# Side-chain preferences of an antibody Fv against ribosomal protein bL12

The target is large ribosomal subunit protein bL12: MSVTKEQVIEFISNMTVLELSQFIKELEEKFGVSAAAPAVGMMMAAPTAASAEAEAEEKTEFDVILKEAGANKIAVIKVVRALTGLGLKEAKDKVDGAPSTLKEGVSKEDAEEAKKQLTEAGATVEVK

The starting Fv, numbered sequentially along each chain, is: VH: EVQLVESGGGLVQPGGSLRLSCAASGFTITKYWMHWVRQAPGKGLEWVASIYADDGETYYADSVKGRFTISADTSKNTAYLQMNSLRAEDTAVYYCAREGSGTSSLANAVIYWGQGTLVTVSS VL: DIQMTQSPSSLSASVGDRVTITCRASQSIGSRLAWYQQKPGKAPKLLIYSASRLQSGVPSRFSGSRSGTDFTLTISSLQPEDFATYYCQQAEIGILTFGQGTKVEIK

A model of the two together, with the target as the first chain:
């Protein structure tokens, strides 16, 4: 294990565009996956989430971050409990300790639904 | 590795009592929902009881309220189900189960199951 | 409280068949639904979480989908090891609700 992440980055950075394209194709064959370039080239319009889920370069897991609870902490705590199932004390601690992470590694649909519910309760929410 | 090991099952007469134990290893039970789920012979899965040991929050199925008590001893990393006033319809394999972390995508799903312990209520 | 209605209660299929099992929630649960496989004498095994996310180690022939309060488990090409009983499950804070189960039998 003598190759570091930095060495790999430097190797890739010194490639021409043609060399990089061929290297990506070799990796695709080795790992049995498809890079985003063919999907982009074959897209006819902005795809729905279902058609783009398999793309390795696009983020498929999201974090939901409570930035601020706003004026109604009790309402936000109730929504956090419903979304997470956390115990009451732990949910309250998350809200009181904003900015705090409420969900990790969830789908875009789940993250946006969580953001919607929390925003309706008066919170400021970021999906990353 | 995460493991859940149930014990305490056996044969008991109606009206009797048993205490089931679920010894957990590979994680600390305190901040997870711990569940008991039972399955009568040839039947589906039936949720029985749950505990969140961090704050002592518990829930029970209507079929067992007043007869069963779930508890946890965090110093032994073990959950318990005290079953009193047992009836023939309580005959089942009892599984201990752990829900995923509330902040993860596995929240609200049972990730780990024990192997089950058989409780038979028969005269 | 939330009811989970699973169908069918049983089905017979051949190796290679496409199999579809459905669950309906009595009210909105978002994507908070899981699917389990259980073989005789064994504990249930998680297949799908968050309605459509495949658990690690589960073959890609299994998939899940959601339309409103209707949820579907699909096995695209049934294999001999897939003959089992399948359950859907939702959770409310601390409370689990399972569907009644679907037994998949060899034809």
């Amino acid at each position: 294990m003598s190759v570091t992440k930095e060495q790999v980055i430097e190797f890739i950075s010194n490639m021409t565009v043609l060399e990089l394209s061929q290297f990506i194709k070799e990796l695709e064959e080795k790992f049995g996956v498809s890079a985003a370039a063919p999907a982009v080239g074959m897209m006819m319009a902005a795809p729905t989430a279902a058609s783009a889920e398999a793309e390795a370069e696009e983020k498929t897991e999201f974090d939901v971050i409570l930035k601020e609870a706003g004026a109604n902490k009790i309402a936000v705590i109730k929504v956090v409990r419903a979304l997470t199932g956390l115990g009451l004390k732990e949910a309250k601690d998350k809200v009181d300790g904003a900015p705090s992470t409420l969900k990790e590694g969830v789908s875009k649909e789940d993250a946006e639904e969580a953001k919607k519910q929390l925003t309706e309760a008066g919170a400021t929410v970021e999906v990353k | 590795e995460v493991q859940l090991v149930e014990s305490g099952g056996g044969l008991v007469q109606p009206g009797g009592s048993l205490r089931l134990s679920c010894a957990a290893s590979g994680f600390t039970i305190t901040k997870y929902w711990m569940h008991w789920v039972r399955q009568a012979p040839g039947k589906g899965l039936e949720w029985v009881a749950s505990i969140y040991a961090d704050d002592g929050e518990t829930y029970y199925a209507d079929s067992v309220k007043g007869r069963f008590t779930i508890s946890a001893d965090t110093s032994k990393n073990t959950a318990y189900l005290q079953m009193n006033s047992l009836r023939a319809e309580d005959t089942a394999v009892y599984y201990c189960a752990r829900e995923g972390s509330g902040t993860s995508s596995l929240a609200n799903a049972v990730i780990y199951w024990g192997q089950g312990t058989l409780v038979t209520v028969s005269s | 409280d939330i009811q989970m209605t699973q169908s069918p209660s049983s089905l017979s299929a051949s190796v290679g068949d496409r199999v579809t099992i459905t669950c309906r929630a009595s009210q909105s649960i978002g994507s908070r639904l899981a699917w389990y496989q259980q073989k005789p004498g064994k504990a249930p095994k998680l297949l799908i979480y968050s309605a459509s996310r495949l658990q690690s180690g589960v073959p890609s022939r299994f998939s899940g989908s959601r339309s409103g309060t209707d949820f579907t488990l699909t096995i695209s090409s049934l294999q001999p090891e897939d003959f089992a009983t399948y359950y859907c499950q939702q959770a409310e804070i601390g409370i689990l609700t399972f569907g009644q189960g679907t037994k998949v039998e060899i034809k």

All structures and effects described here come from computational prediction rather than measurement, and real binding may differ.

## The heavy and light loops around the target

Round 1 changes heavy Ser105 to Ile, light Arg53 to Asn and light Ile93 to Glu. The serine rests on target Val106, the arginine grazes target Glu61 and residues 105–107, and the isoleucine lies against target Arg81 and Ala82. With the starting design as the baseline, these replacements sharply lower predicted affinity. No reliable pose emerges. Losing the nonpolar contact of light Ile93 is one possible cause.

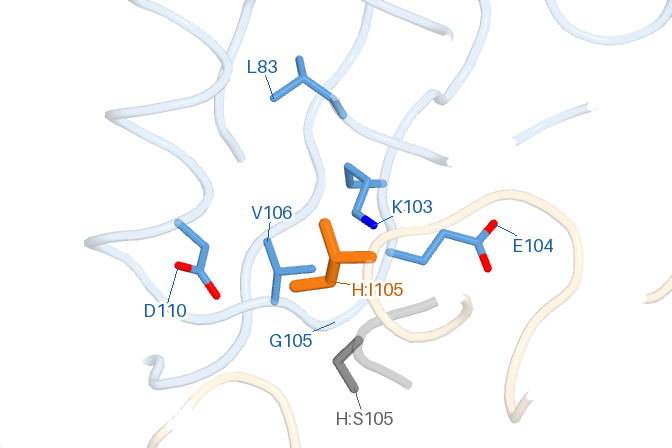
Heavy Ser105 to Ile, overlaid on the earlier pose near target Gly105 and Val106, with the old side chain gray, the new one orange and target residues blue. Throughout, dashed lines are the polar contacts of just the one model drawn; only those that persist from model to model count as bonds in the text.

Round 2 examines heavy Lys31 to Ile, heavy Asp55 to Tyr and light Arg32 to Tyr. The original residues respectively contact target Glu90, hydrogen-bond to the target Leu88 backbone and brush target Ala82 and Leu83. Predicted binding is greatly diminished. The pose is uncertain, but losing the charged residues facing the target's polar 88–90 segment may contribute.

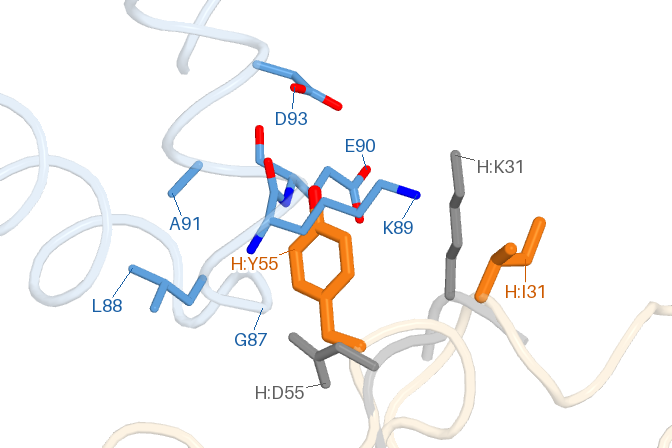
Heavy Asp55 to Tyr and Lys31 to Ile, overlaid on the earlier pose near target Leu88, Lys89 and Glu90.

## Heavy CDR-H2 and CDR-H3

Round 3 changes heavy Tyr52 to Trp, Ala53 to Pro and Thr103 to Met. The tyrosine covers target Gly87 and hydrogen-bonds to target Glu90, while the alanine has no lasting contact. The threonine lies on target Leu102 and pairs backbones with target Glu104. So edited, the binder is expected to bind more strongly, and all three replacements are kept. Heavy Trp52 covers target Leu86 and Gly87, heavy Met103 keeps the backbone pairing while adding side-on contact with target Thr101 and Glu104, and heavy Glu57 gains a bond to the target Leu88 backbone. The larger nonpolar side chains probably bury more surface.

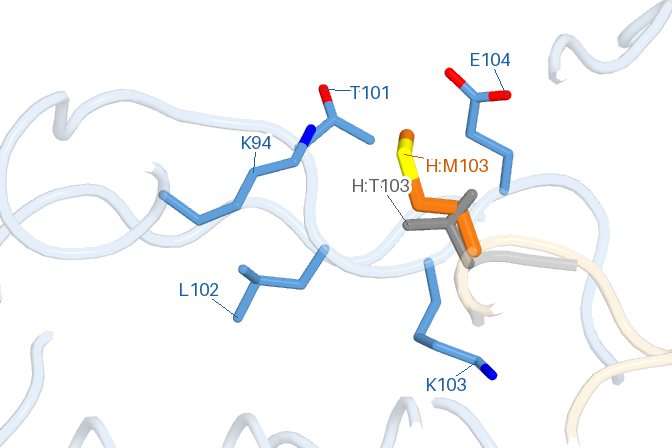
Heavy Thr103 to Met beside target Thr101, Leu102 and Glu104.

Round 4 changes heavy Asp54 to Tyr, heavy Ser104 to Asn and light Ser50 to Ala. The aspartate sits near the like-charged target Glu90, heavy Ser104 bonds through its backbone to target Lys103, and light Ser50 skims target Asp110. The variant is predicted to underperform the best design so far. The pose shifts and heavy Asn104 loses the backbone bond, which may outweigh any relief of charge repulsion.

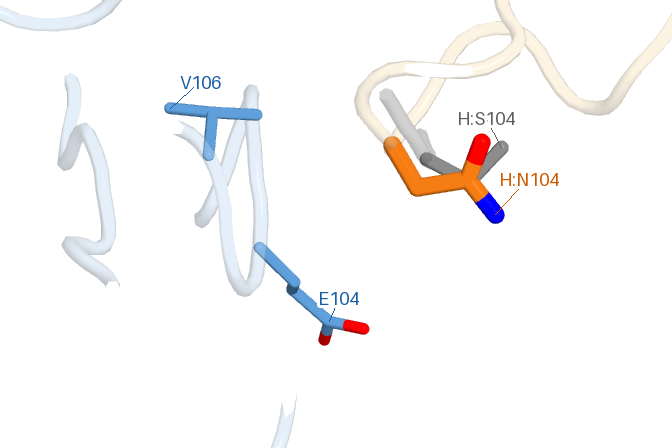
Heavy Ser104 to Asn near target Glu104 and Val106.

Round 5 changes heavy Trp52 to Tyr, Leu106 to Asp and Ala107 to Ser. The tryptophan covers target Leu86 and Gly87, the leucine has no stable contact, and the alanine grazes target Thr84 and Lys103. Relative to the best design so far, computed affinity falls. Hydrogen bonds form from heavy Tyr52, heavy Ser107 and light Ser50 to target Glu90, Lys103 and Asp110, respectively. They apparently fail to offset the loss of contact with target Leu86 and of the bond from heavy Glu57 to target Leu88.

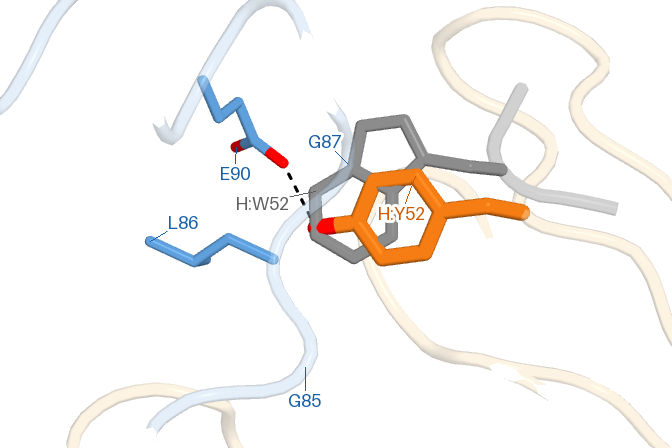
Heavy Trp52 to Tyr beside target Leu86, Gly87 and Glu90.

Round 6 examines heavy Trp52 to Tyr alone, at the same target Leu86–Gly87 patch. Modelled binding is diminished. Tyrosine bonds to target Glu90 but no longer covers target Leu86. Because this replacement is isolated, it suggests that the broad indole ring is worth more here than an exposed hydrogen bond.

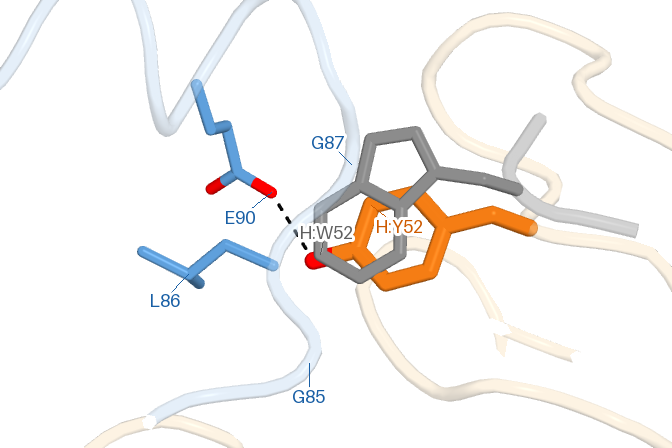
Heavy Trp52 to Tyr as a single replacement, with target Gly85, Leu86, Gly87 and Glu90.

Round 7 changes heavy Asn108, which only brushes target Leu83, to His. With this edit the binder is expected to bind more strongly, and the histidine is retained. It hydrogen-bonds to the backbone of target Leu83. Carbonyls at the end of a helix often lack partners, and the imidazole plausibly reaches one that asparagine does not.

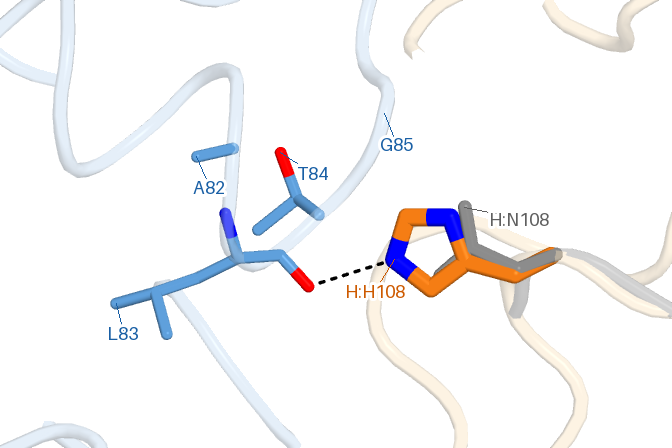
Heavy Asn108 to His near target Leu83 and Thr84.

Round 8 changes heavy Trp52 to Ser, Gly100 to Arg and Ser101 to His. Only the tryptophan, over target Leu86 and Gly87, has steady contacts. In the predictions, this binder falls far behind the best design so far and has no dependable pose. Removing the ring is a likely contributor, though the bulkier residues could also distort CDR-H3.

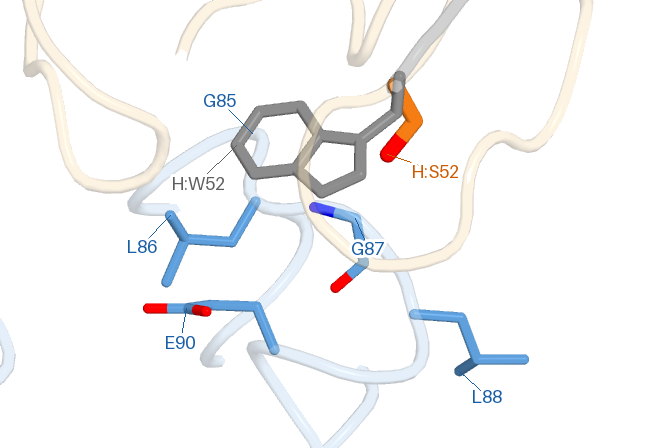
Heavy Trp52 to Ser, overlaid on the earlier pose near target Leu86 and Gly87.

## The periphery and the light-chain contacts

Round 9 changes heavy Ser101 to Asp and light Glu92 to Tyr, at positions with no persistent target contact. Against the best design so far, the pair raises predicted affinity and is carried forward. Light Tyr92 settles on target Ala82, heavy Tyr59 bonds to target Arg81, and heavy His108 leans on target Thr84, while heavy Asp101 remains out of contact. A closer fit along this helix may explain the gain, although neither replacement is tested alone.

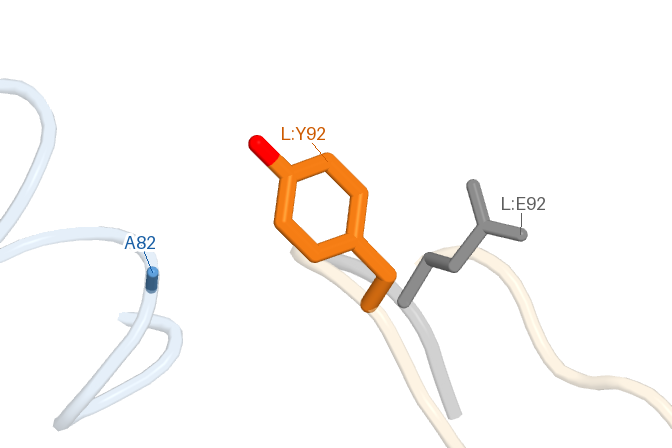
Light Glu92 to Tyr beside target Ala82.

Round 10 examines heavy Lys31 to Tyr and heavy Ser105 to Asn. The lysine lies against target Glu90, and the serine now only skirts target residues 104–106. Predicted binding is weakened. Heavy Tyr31 still meets target Glu90, heavy Asn105 bonds to the target Gly105 backbone and touches target Val106, and heavy Trp52 and Asp54 gain contacts with target Glu90 and Lys89, respectively. These additions do not explain the decline, but losing a positive charge beside the glutamate might.

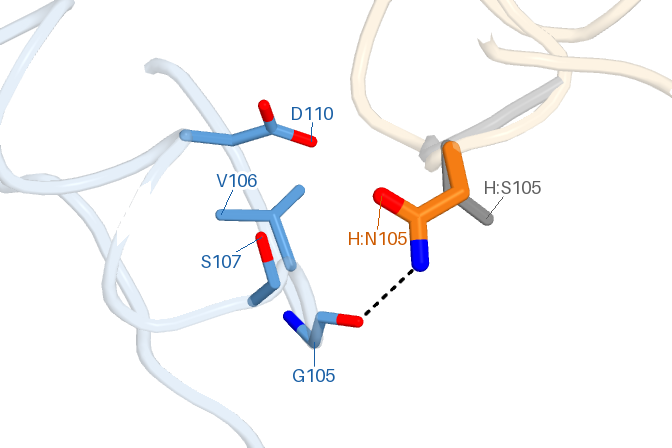
Heavy Ser105 to Asn near target Gly105 and Val106.

Round 11 changes light Ser50, at the edge of target Asp110, to Lys, and light Ile93, against target Arg81 and Ala82, to Thr. The edited binder is expected to bind much less strongly, and the model cannot place it reliably. As in round 1, light position 93 becomes polar, suggesting a preference for a hydrophobic side chain, though other replacements accompany it both times.

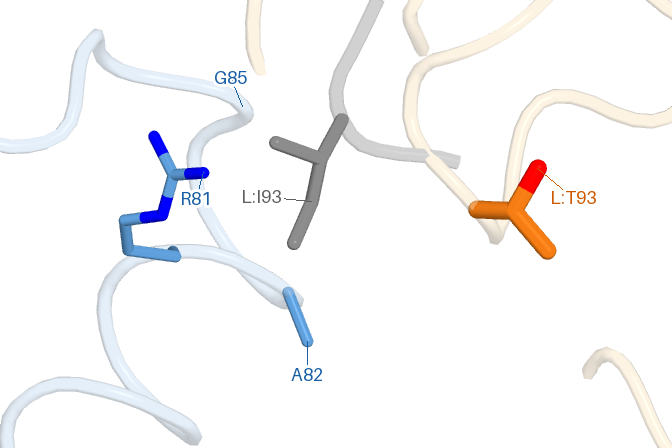
Light Ile93 to Thr, overlaid on the earlier pose near target Arg81, Ala82 and Gly85.

## The contacts along the target's loop and strand

Round 12 changes heavy Trp33 to Phe, heavy Gly102 to Asn and light Arg53 to Lys. The tryptophan bonds to the target Gly85 backbone, the glycine's backbone bonds to target Lys103, and the arginine grazes target Ser107. This variant is predicted to perform far below the best design so far, with no settled pose. Phenylalanine lacks the indole's hydrogen-bond donor, and asparagine may not fit where glycine does.

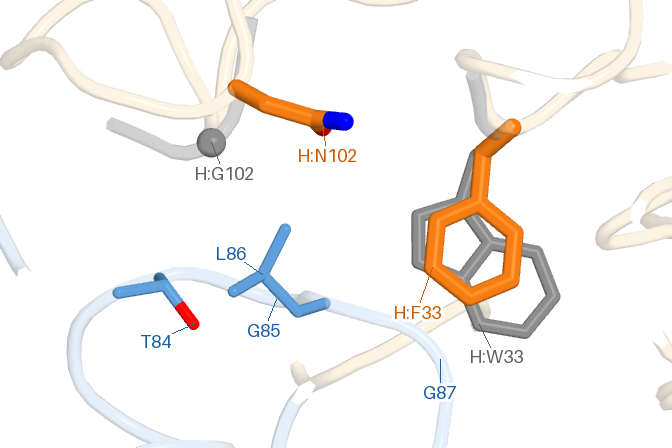
Heavy Gly102 to Asn and Trp33 to Phe, overlaid on the earlier pose near target Thr84, Gly85 and Leu86.

Round 13 changes heavy Glu99 to Gln, Ser105 to Pro and Leu106 to Asn. Of these, only the serine regularly meets the target, lightly, at residues 104–106. Taking the best design so far as the baseline, computed affinity rises, and all three are adopted. Heavy Pro105 nestles against target Gly105 and Val106, while its two companions stay out of contact. Heavy Trp52 extends to target Glu90, light Ser50 bonds to target Asp110 and light Arg53 to the target Gly105 backbone, although light Tyr92 and Ile93 leave target Ala82. Proline may stiffen the loop in a suitable shape, but the credit cannot be divided.

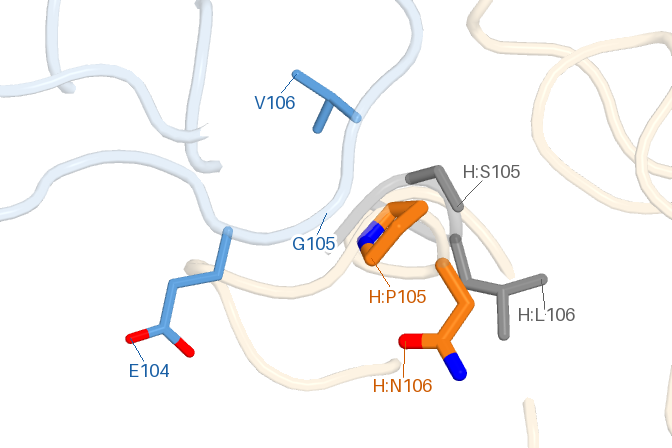
Heavy Ser105 to Pro and Leu106 to Asn near target Glu104, Gly105 and Val106.

Round 14 examines heavy Pro105 to Asp and light Ser50 to Gly. The proline rests on target Gly105 and Val106, and the serine bonds to target Asp110. Predicted binding is essentially unaffected, and the pair is not adopted. Heavy Asp105 still touches target Val106, while light Gly50 loses contact. Light Arg53 leaves target Glu61 and Gly105 for a salt bridge with target Asp110, which may compensate.

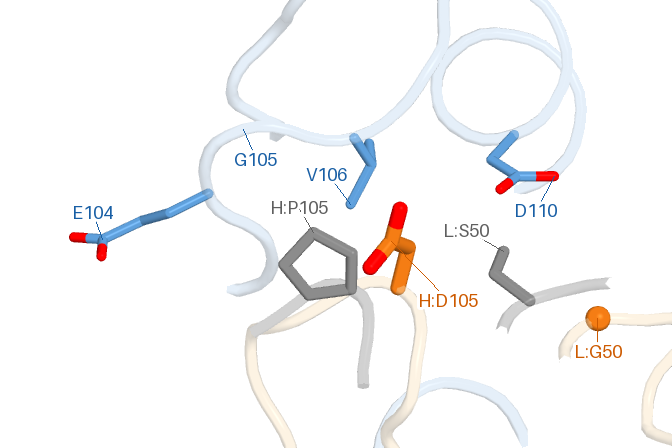
Heavy Pro105 to Asp and light Ser50 to Gly near target Val106 and Asp110.

Round 15 changes heavy Trp33, bonded to the target Gly85 backbone, to Tyr, and heavy Met103, lying along target Thr101, Leu102 and Glu104, to Asp. With these edits, binding is expected to be much weaker. Heavy Tyr33 bonds to target Arg81 instead, and heavy Asp103 loses the strand contacts and backbone pairing. Heavy Asp55, Glu57 and Tyr59 also lose hydrogen bonds, despite gains by heavy His108 and light Arg66. A short, charged side chain probably suits the partly nonpolar strand poorly, though the loss of the indole may matter as much.

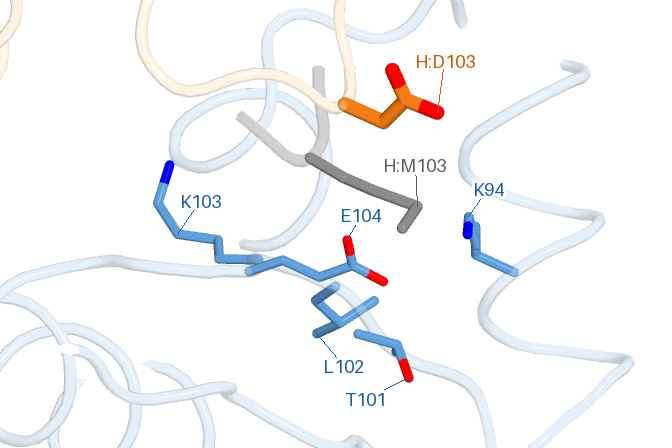
Heavy Met103 to Asp near target Thr101, Leu102 and Glu104.

Round 16 changes heavy Glu57 to Arg and heavy Ser104 to Tyr. The glutamate forms a salt bridge with target Arg81 and bonds to the target Leu88 backbone, while the serine's backbone bonds to target Lys103. The resulting binder is predicted to fall well short of the best design so far, and its placement is unresolved. The charge reversal would be expected to repel target Arg81, and tyrosine may crowd the strand.

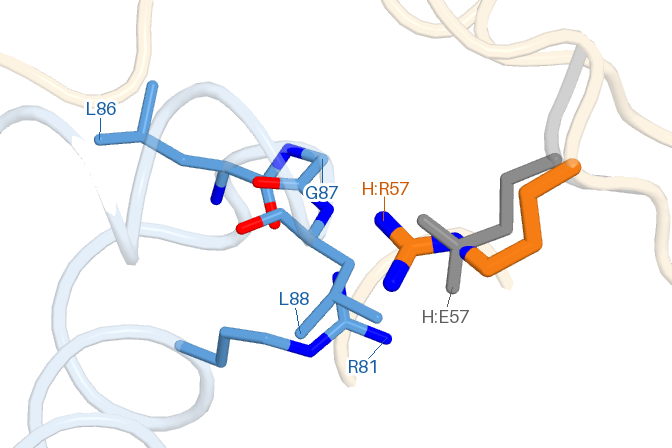
Heavy Glu57 to Arg, overlaid on the earlier pose near target Arg81 and Leu88.

## The interface as a whole

The best design overall comes from round 13 and is predicted to bind far better than the start, with a confidently modelled interface. It carries heavy Trp52, Pro53, Gln99, Asp101, Met103, Pro105, Asn106 and His108, together with light Tyr92.

Its sequence is: VH: EVQLVESGGGLVQPGGSLRLSCAASGFTITKYWMHWVRQAPGKGLEWVASIWPDDGETYYADSVKGRFTISADTSKNTAYLQMNSLRAEDTAVYYCARQGDGMSPNAHAVIYWGQGTLVTVSS VL: DIQMTQSPSSLSASVGDRVTITCRASQSIGSRLAWYQQKPGKAPKLLIYSASRLQSGVPSRFSGSRSGTDFTLTISSLQPEDFATYYCQQAYIGILTFGQGTKVEIK

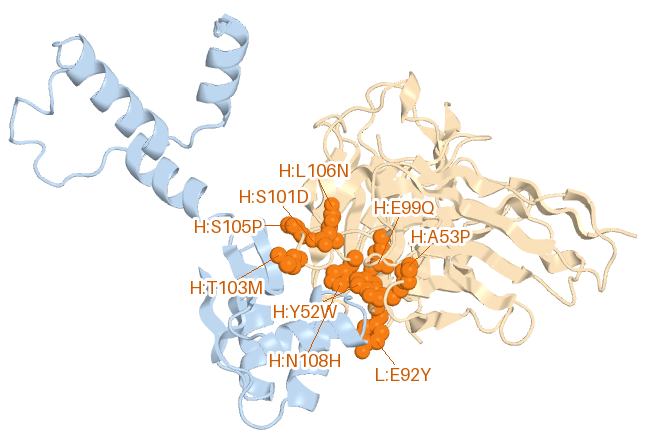
The final complex, with the target pale blue, the binder pale orange and side chains that differ from the start as orange spheres.

The predictions favor a binder that grips both the target's 81–90 segment and its 101–106 strand. The clearest preferences, each tested alone, are a broad tryptophan ring at heavy 52 over target Leu86 and Gly87, and histidine at heavy 108 bonding to the target Leu83 backbone.

Grouped replacements more tentatively favor the indole donor of heavy Trp33 at target Gly85, a positive heavy 31 by target Glu90, and an acidic heavy 57 and hydrophobic light 93 by target Arg81. Along the strand, they favor nonpolar methionine at heavy 103 between small residues at 102 and 104 that preserve the backbone bonds. Heavy 105 and light 50 appear more permissive.

The changes to avoid, on these predictions, are shrinking either tryptophan, reversing the charge of heavy 57, making light 93 polar, and crowding or charging heavy 102–104. Extra hydrogen bonds at the rim do not appear to repay the loss of these central contacts.